A tryptophan on a β-strand marks the binding site of the target, a bacterial DUF4926 domain-containing protein. Beside it lie aliphatic side chains, a glycine and a second tryptophan, with charged residues around them. The starting binder, an 89-residue minibinder, meets this surface mainly through its second and third helices.

Target sequence: MLPDIGDIIELITSIPEKNLNAGLCGTVVHSHSNDIYEIEFTNEKGETMDFLSLHKKYFMVVWKSETKQWIPIAEQTSSLVAGMPDDVARQVLDFARFLSFRYRKTA

Starting binder sequence: NNEANDEGKSAAELKVDLQALFDEWVAKVKQVPDSEEEVQKKIKKLTREVVQVLTNPNASKKTLIKYKRKLRKSIAILTIVIAEARAAQ

Co-folded model of the target and the binder:
């Protein structure tokens, strides 16, 4: 899925020199060559924190401007796991199995 | 193009209108040269603001009408900017 102007993205890598943590959301406000996008990050009040040009590998799309839809949680989870080393991805799978078993026990 | 009866529309109808205007506007934005620095600043601001409205399930009719007007005005301005940029080629 390619980012586009108007998409909402979530950082999947912290950018410590800018004090921007993984999980922070922003809006694609410009598209550049070589898979670089300008992102406007906002605080919890909706005020601009910073503008930063980032390669698409540093974020994932969570709301798609073209469809006007939030990306399903399962797809977002898959995107995160796809960027993990195998041993980390296995930990995610183990936790998902635990939650799945726990969910069925309480149903 | 002029939505003179916006006050008679529901919030849901206004949101559909805003979505369509935003899509038309983004298509214009992609034709604006990067060298238009002041125009690009205004584009970036409006992009974030409209996306914030489109993703707010509780956006008021007043807010929806406000951003429809902003997008119509911007589409008109960008049409001129694009035409002038092409003429300068």
């Amino acid at each position: 899925m390619l980012p586009d102007i108007g998409d909402i993205i979530e950082l999947i890598t912290s950018i410590p020199e800018k004090n921007l943590n993984a999980g922070l959301c922003g809006t694609v406000v410009h598209s550049h060559s070589n898979d670089i996008y300008e992102i406007e990050f906002t605080n919890e009040k909706g005020e601009t924190m910073d503008f930063l040009s980032l390669h698409k590998k540093y974020f994932m799309v969570v709301w798609k401007s073209e469809t006007k839809q939030w990306i399903p949680i399962a797809e977002q989870t898959s995107s995160l796991v796809a960027g993990m080393p195998d041993d980390v991805a296995r930990q995610v799978l183990d936790f998902a199995r635990f939650l799945s078993f726990r969910y069925r026990k309480t149903a | 193009n002029n939505e003179a009866n916006d006050e008679g529309k529901s919030a849901a109808e206004l949101k559909v209108d805003l979505q369509a205007l935003f899509d038309e506007w983004v298509a214009k934005v992609k034709q604006v040269p990067d060298s238009e620095e002041e125009v690009q600043k205004k584009i970036k601001k409006l992009t974030r603001e409209v996306v914030q409205v489109l993703t707010n399930p509780n956006a008021s009719k007043k807010t929806l009408i406000k951003y429809k007007r902003k997008l119509r005005k911007s589409i008109a301005i960008l049409t001129i900017v694009i035409a002038e940029a092409r003429a300068a080629q």

All structures and outcomes described here are computed predictions that no experiment has verified. Mutations are always in the binder, and each variant is compared with its parent, the best design up to that point.

The first variant is Asp34→Leu + Lys44→Leu. Asp34, in a loop, hydrogen-bonds to target His30, while Lys44 of helix 3 lies against target Val29 and His30 and forms a salt bridge with Glu38. When these mutations are put into the binder, predicted affinity falls sharply, and they are dropped. No reliable binding mode remains. Leucine can supply neither polar interaction, which may explain the loss, although the two positions cannot be separated here.

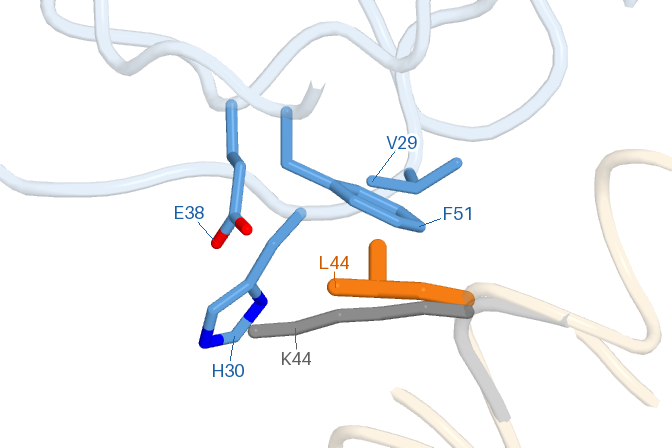
Lys44→Leu near target Val29, His30, Glu38 and Phe51, with the variant overlaid on the parent's pose; in close-ups the old side chain is gray, the new one orange and target residues blue. Throughout, dashed lines are the polar contacts of just the one model drawn; the text goes by what most predictions agree on, which may be fewer bonds.

In Asp23→Tyr + Val51→Gln, the helix 2 aspartate forms a salt bridge with target Lys68, and the helix 3 valine nestles among target Gly6, Ile8, Thr27 and Trp63. For this pair, the model expects binding to fall steeply, so the parent stands. The binder can no longer be placed with confidence. Either losing the charge pair or pushing a longer, polar side chain into a largely nonpolar patch could be responsible.

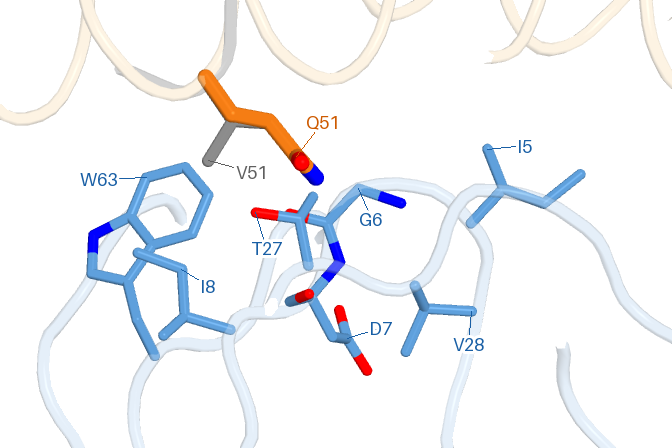
Val51→Gln near target Gly6, Ile8, Thr27 and Trp63, overlaid on the parent's pose.

Asp23→Phe + Thr55→Phe changes the same partner of target Lys68, along with a helix 3 threonine that rests on target Ile8, Trp63 and Trp70. Against the target, this variant is a large predicted regression from the parent and is discarded. Its placement is uncertain. Phenylalanine cannot form the salt bridge at position 23, and may be too bulky at position 55; neither effect is isolated.

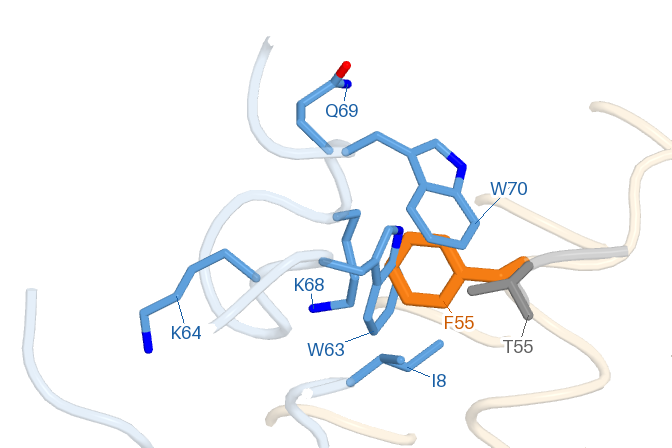
Thr55→Phe near target Ile8, Trp63 and Trp70, overlaid on the parent's pose.

Arg48→Ala shortens a helix 3 residue that lies along target Glu40 and forms a salt bridge with it. Following this mutation, the binder is predicted to bind far more weakly, and arginine stays. The model finds no dependable arrangement of the complex. Alanine gives up both the positive charge and the long packing surface, and either may matter.

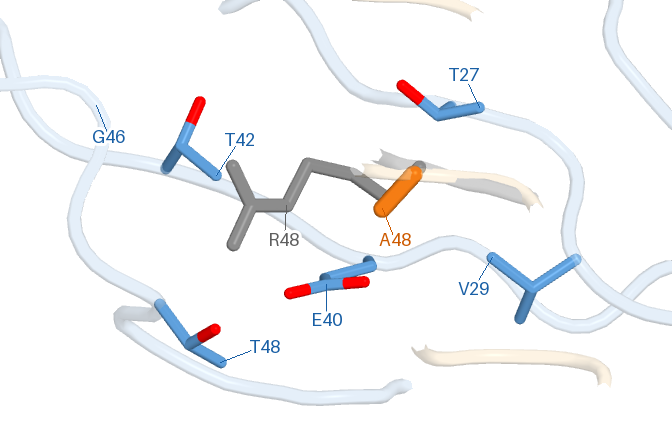
Arg48→Ala near target Glu40, Thr42 and Gly46, overlaid on the parent's pose.

Gln19→Glu alters a helix 2 residue that leans on target Lys68. With glutamate in the binder, predicted affinity rises, and this variant becomes the parent. Glu19 leans on the same lysine without a distinct salt bridge. Since the two side chains are almost identical in shape, the gain plausibly comes from a negative charge held in a suitable position near the lysine.

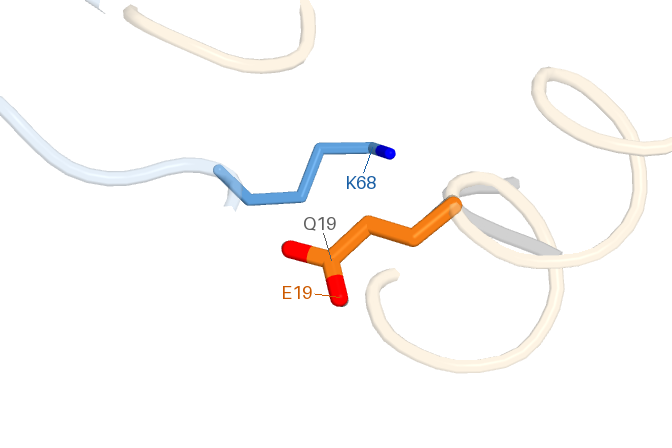
Gln19→Glu beside target Lys68.

Glu19→Arg reverses the charge of that residue next to target Lys68. The model expects binding to fall, and Glu19 is kept. The binder adopts a different pose, in which Arg19 rests on target Trp70. Repulsion between arginine and lysine may disfavor the original arrangement.

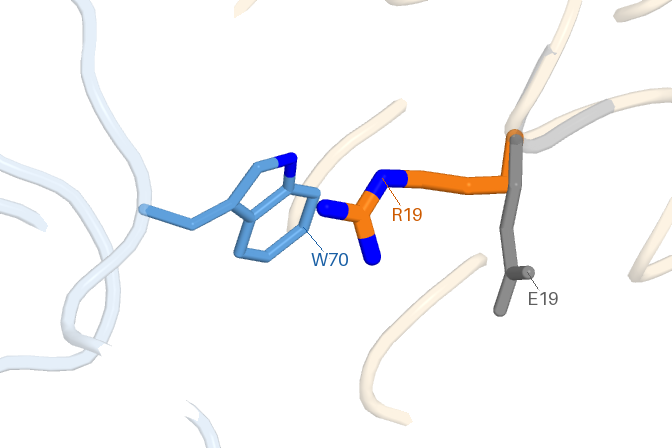
Glu19→Arg near target Trp70, with the parent overlaid on the new pose.

Glu19→Gln + Lys30→Ala restores the original neighbor of target Lys68 and shortens a helix 2 lysine that forms a salt bridge with target Asp4. The predicted result is a large regression from the parent, and neither mutation is retained. No trustworthy pose emerges. This variant differs from the starting binder only by Lys30→Ala, and that binder has a defined interface, so the missing lysine is the likely cause of the lost pose.

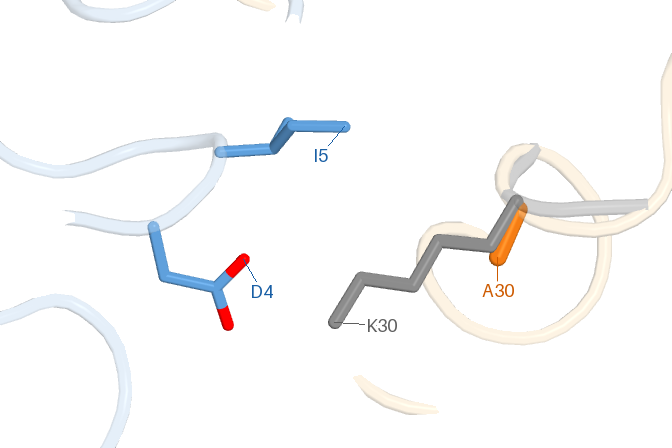
Lys30→Ala near target Asp4 and Ile5, overlaid on the parent's pose.

Asn56→Asp changes a loop residue that has no persistent contact with the target. Following this mutation, the binder is predicted to bind about as strongly as before, and the parent is unchanged. Asp56 also stays clear of the target, so its charge apparently has no close partner to attract or repel.

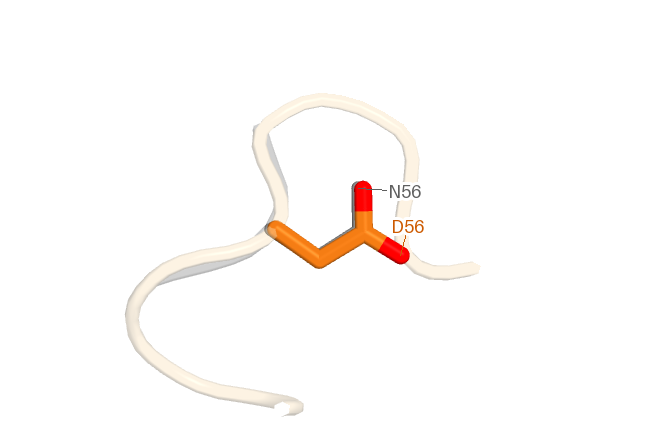
Asn56→Asp, with no target residue near enough to be drawn.

Thr55→Asn replaces the threonine seated against target Ile8, Trp63 and Trp70. When asparagine is put here, predicted affinity falls sharply, and the mutation is dropped. Asn55 touches Trp63 and hydrogen-bonds to it, but no longer packs against Ile8 or Trp70. The new bond seems a poor exchange for the fit of a branched, methyl-bearing side chain among these nonpolar groups.

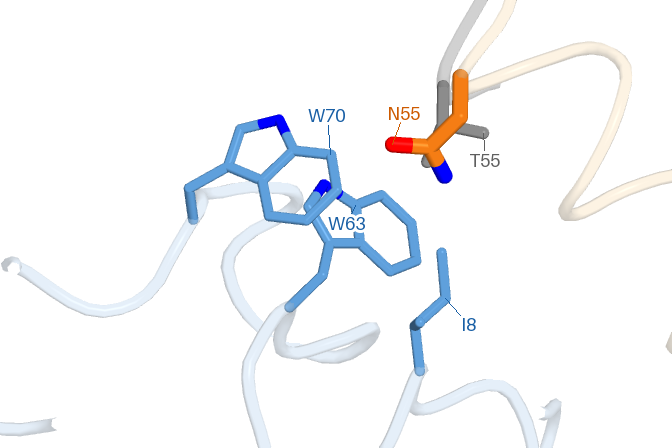
Thr55→Asn near target Ile8, Trp63 and Trp70.

Glu19→Asp + Phe22→Tyr changes two helix 2 residues, the glutamate touching target Lys68 and a phenylalanine lying over target Gly6. For this pair, the model expects binding to fall, so the parent stands. Asp19 packs against Lys68 and forms a salt bridge with it, whereas Tyr22 only grazes target Ile5, Gly6, Ser65 and Lys68. The ring appears less well seated, but this comparison alone cannot assign the loss to it.

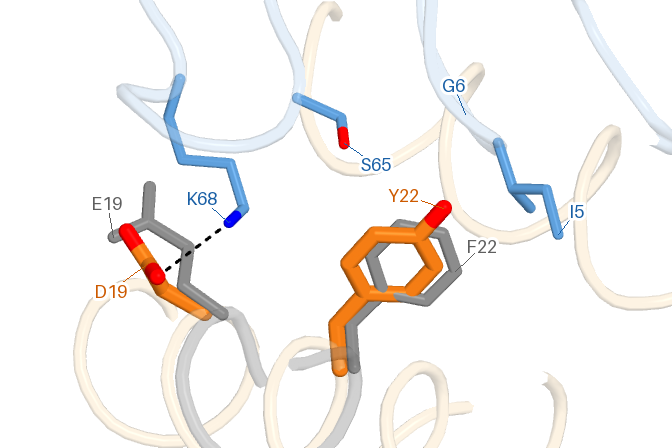
Glu19→Asp + Phe22→Tyr near target Ile5, Gly6, Ser65 and Lys68.

Glu19→Asp by itself shortens the acidic side chain beside target Lys68 by a methylene group. This variant is a large predicted regression from the parent and is set aside. Asp19 still touches the lysine, now without a salt bridge, and the contacts do not explain so large a loss. Charge alone is evidently insufficient; glutamate's longer reach or greater preference for helices may matter. The preceding pair fares less badly, so Tyr22 seems to soften the cost of Asp19.

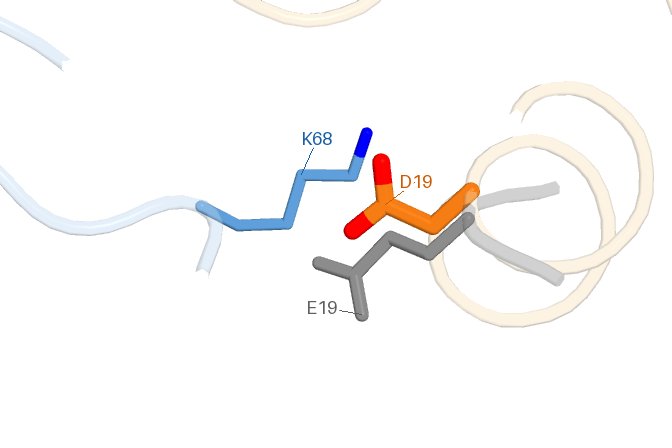
Glu19→Asp beside target Lys68.

Thr47→Val + Gln52→His lies wholly in helix 3, where Thr47 rests on target Val29 and Gln52 only brushes target Thr42 and Gly46. Following these mutations, the binder is predicted to bind more strongly, and both pass into the new parent. Val47 keeps the Val29 contact and also reaches target Ile5, while His52 makes no lasting contact. Exchanging a hydroxyl for a methyl between aliphatic neighbors is a plausible source of the gain, but neither mutation is tested alone.

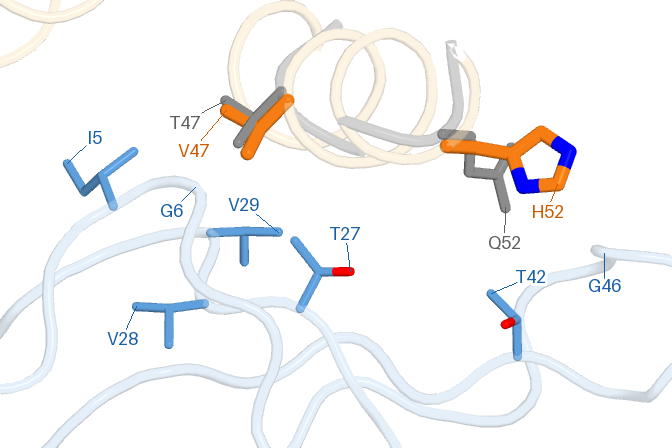
Thr47→Val + Gln52→His near target Ile5, Val29, Thr42 and Gly46.

Val26→Ile enlarges a helix 2 residue that packs against target Ile5. With isoleucine in the binder, predicted affinity roughly holds, and the parent keeps valine. Ile26 meets the same partner, and elsewhere binder Arg48 gains a hydrogen bond to the backbone of target Gly46. The position seems to accommodate an extra carbon without profiting from it.

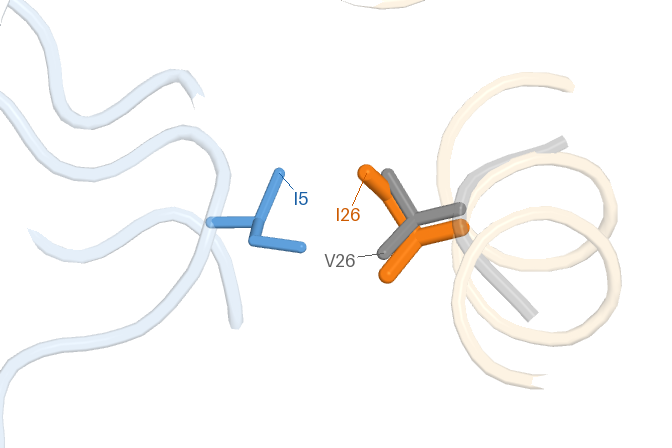
Val26→Ile beside target Ile5.

Thr55→Gly removes the side chain that meets target Ile8, Trp63 and Trp70. The model expects binding to fall steeply, and threonine stays. Gly55 has no sustained contact with the target, and a hydrogen bond from binder Arg48 to the target Gly46 backbone does not compensate. As with asparagine, lost packing is the likely cause, and glycine may also loosen the helix.

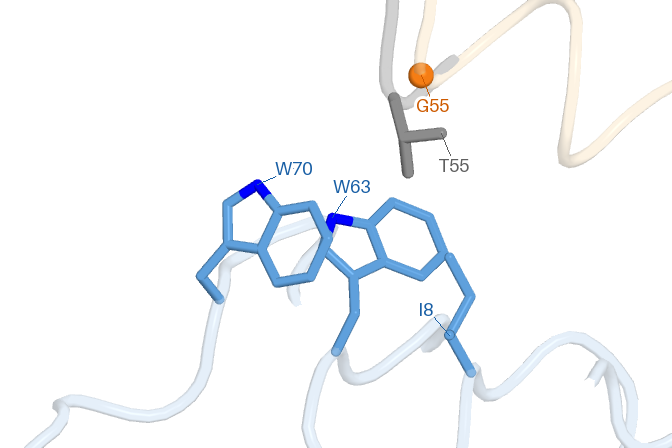
Thr55→Gly near target Ile8, Trp63 and Trp70.

Glu19→Val + Arg48→Tyr replaces the glutamate on target Lys68 and the arginine that, in the current parent, packs against target Glu40 and Thr42. The variant is a predicted regression from the parent and is not carried forward. Both new residues keep those partners, but binder Phe22 loses its contact with target Gly6. That loss, or the removal of charges complementary to the target, could account for the result, which cannot be pinned on either mutation.

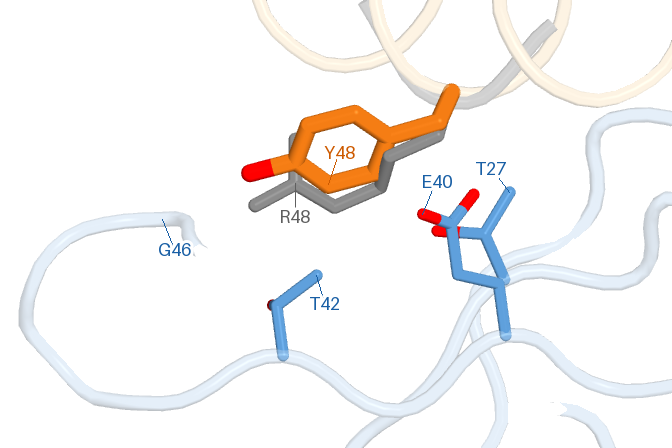
Arg48→Tyr near target Thr27, Glu40, Thr42 and Gly46.

Asp34→Lys + Arg48→Lys alters the loop residue hydrogen-bonded to target His30 and the arginine lying on target Glu40 and Thr42. Following these mutations, the binder is predicted to bind more weakly, so the parent stands. Lys34 touches His30 without the hydrogen bond, while Lys48 preserves the packing and bonds to the backbone of target Gly46. The lost His30 bond is a reasonable suspect, although lysine may also be an imperfect substitute for arginine.

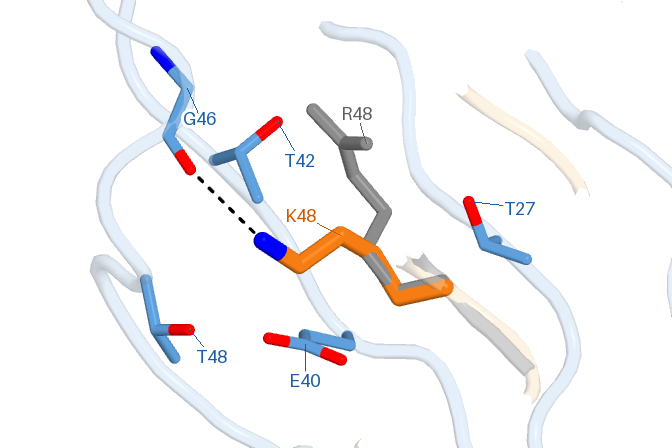
Arg48→Lys near target Glu40, Thr42 and Gly46.

Val51→Thr exchanges a methyl for a hydroxyl in the residue surrounded by target Gly6, Ile8, Thr27 and Trp63. When threonine is put here, predicted affinity falls, and valine is kept. Thr51 hydrogen-bonds to the Gly6 backbone and retains the other contacts, while binder Arg48 loses touch with target Thr42. The bond probably fails to repay the cost of taking a hydroxyl out of water, a reading consistent with the earlier variant carrying Gln51.

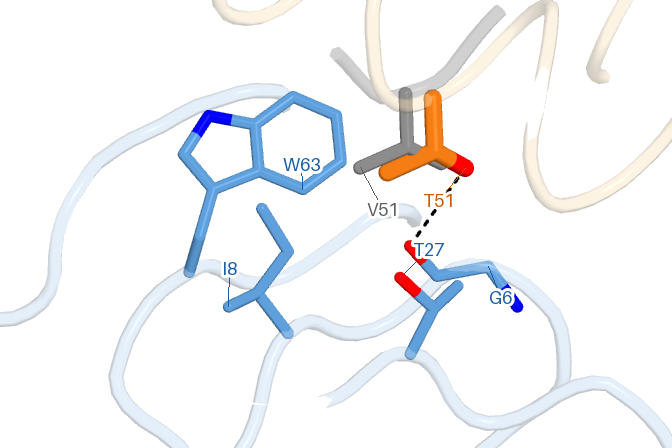
Val51→Thr among target Gly6, Ile8, Thr27 and Trp63.

Lys30→His replaces the lysine that forms a salt bridge with target Asp4. For this mutation, the model expects binding to fall sharply, and it is discarded. The binder shifts to another pose, with His30 of the binder against target Lys68. Histidine is shorter than lysine and mostly neutral, so this result, like that with alanine, suggests that the Asp4 salt bridge helps set the binder's orientation.

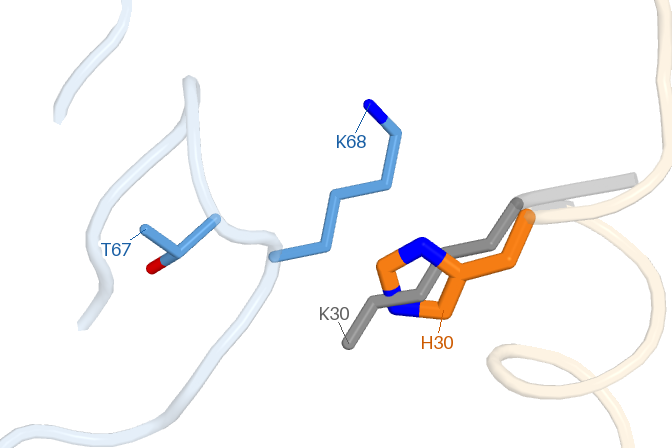
Lys30→His near target Thr67 and Lys68, with the parent overlaid on the new pose.

The best design overall carries Gln19→Glu + Thr47→Val + Gln52→His. It is predicted to bind far better than the starting binder, and its interface is modelled with confidence.

Final binder sequence: NNEANDEGKSAAELKVDLEALFDEWVAKVKQVPDSEEEVQKKIKKLVREVVHVLTNPNASKKTLIKYKRKLRKSIAILTIVIAEARAAQ

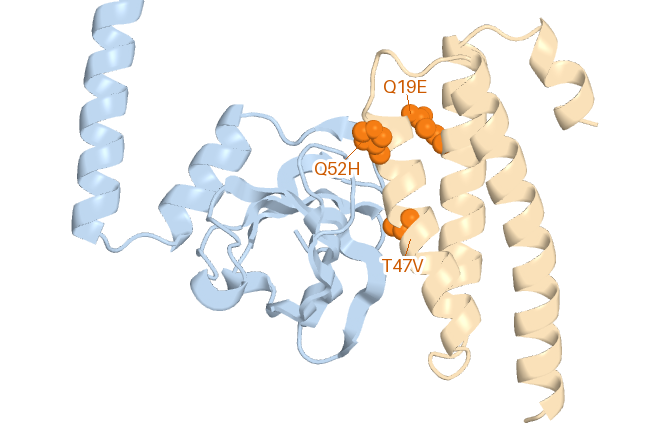
The whole final complex, with the target pale blue, the binder pale orange and side chains that differ from the start shown as orange spheres.

The predictions favor a binder that covers the nonpolar center of this site with compact side chains. Valine suits position 51, among target Gly6, Ile8, Thr27 and Trp63, and threonine suits position 55, against target Ile8, Trp63 and Trp70. Val47, gained together with His52, spans target Ile5 and Val29, and position 26 accepts valine or isoleucine against target Ile5. Binder Phe22 over target Gly6 and binder Leu54 on target Trp63 and Lys68 complete the packing, though neither is varied alone in a parent.

Around this center, the predictions favor complementary charges of suitable length: glutamate at position 19 by target Lys68, lysine at 30 for target Asp4, and arginine at 48 along target Glu40 and Thr42. Binder Asp23, Asp34 and Lys44, which engage target Lys68, His30 and Glu38 respectively, also appear worth keeping, although they are changed only in pairs of mutations. The predictions disfavor aspartate or arginine at position 19, shortening the basic residues at 30 or 48, removing the side chain at 55, and trading nonpolar packing at 51 or 55 for a hydrogen bond.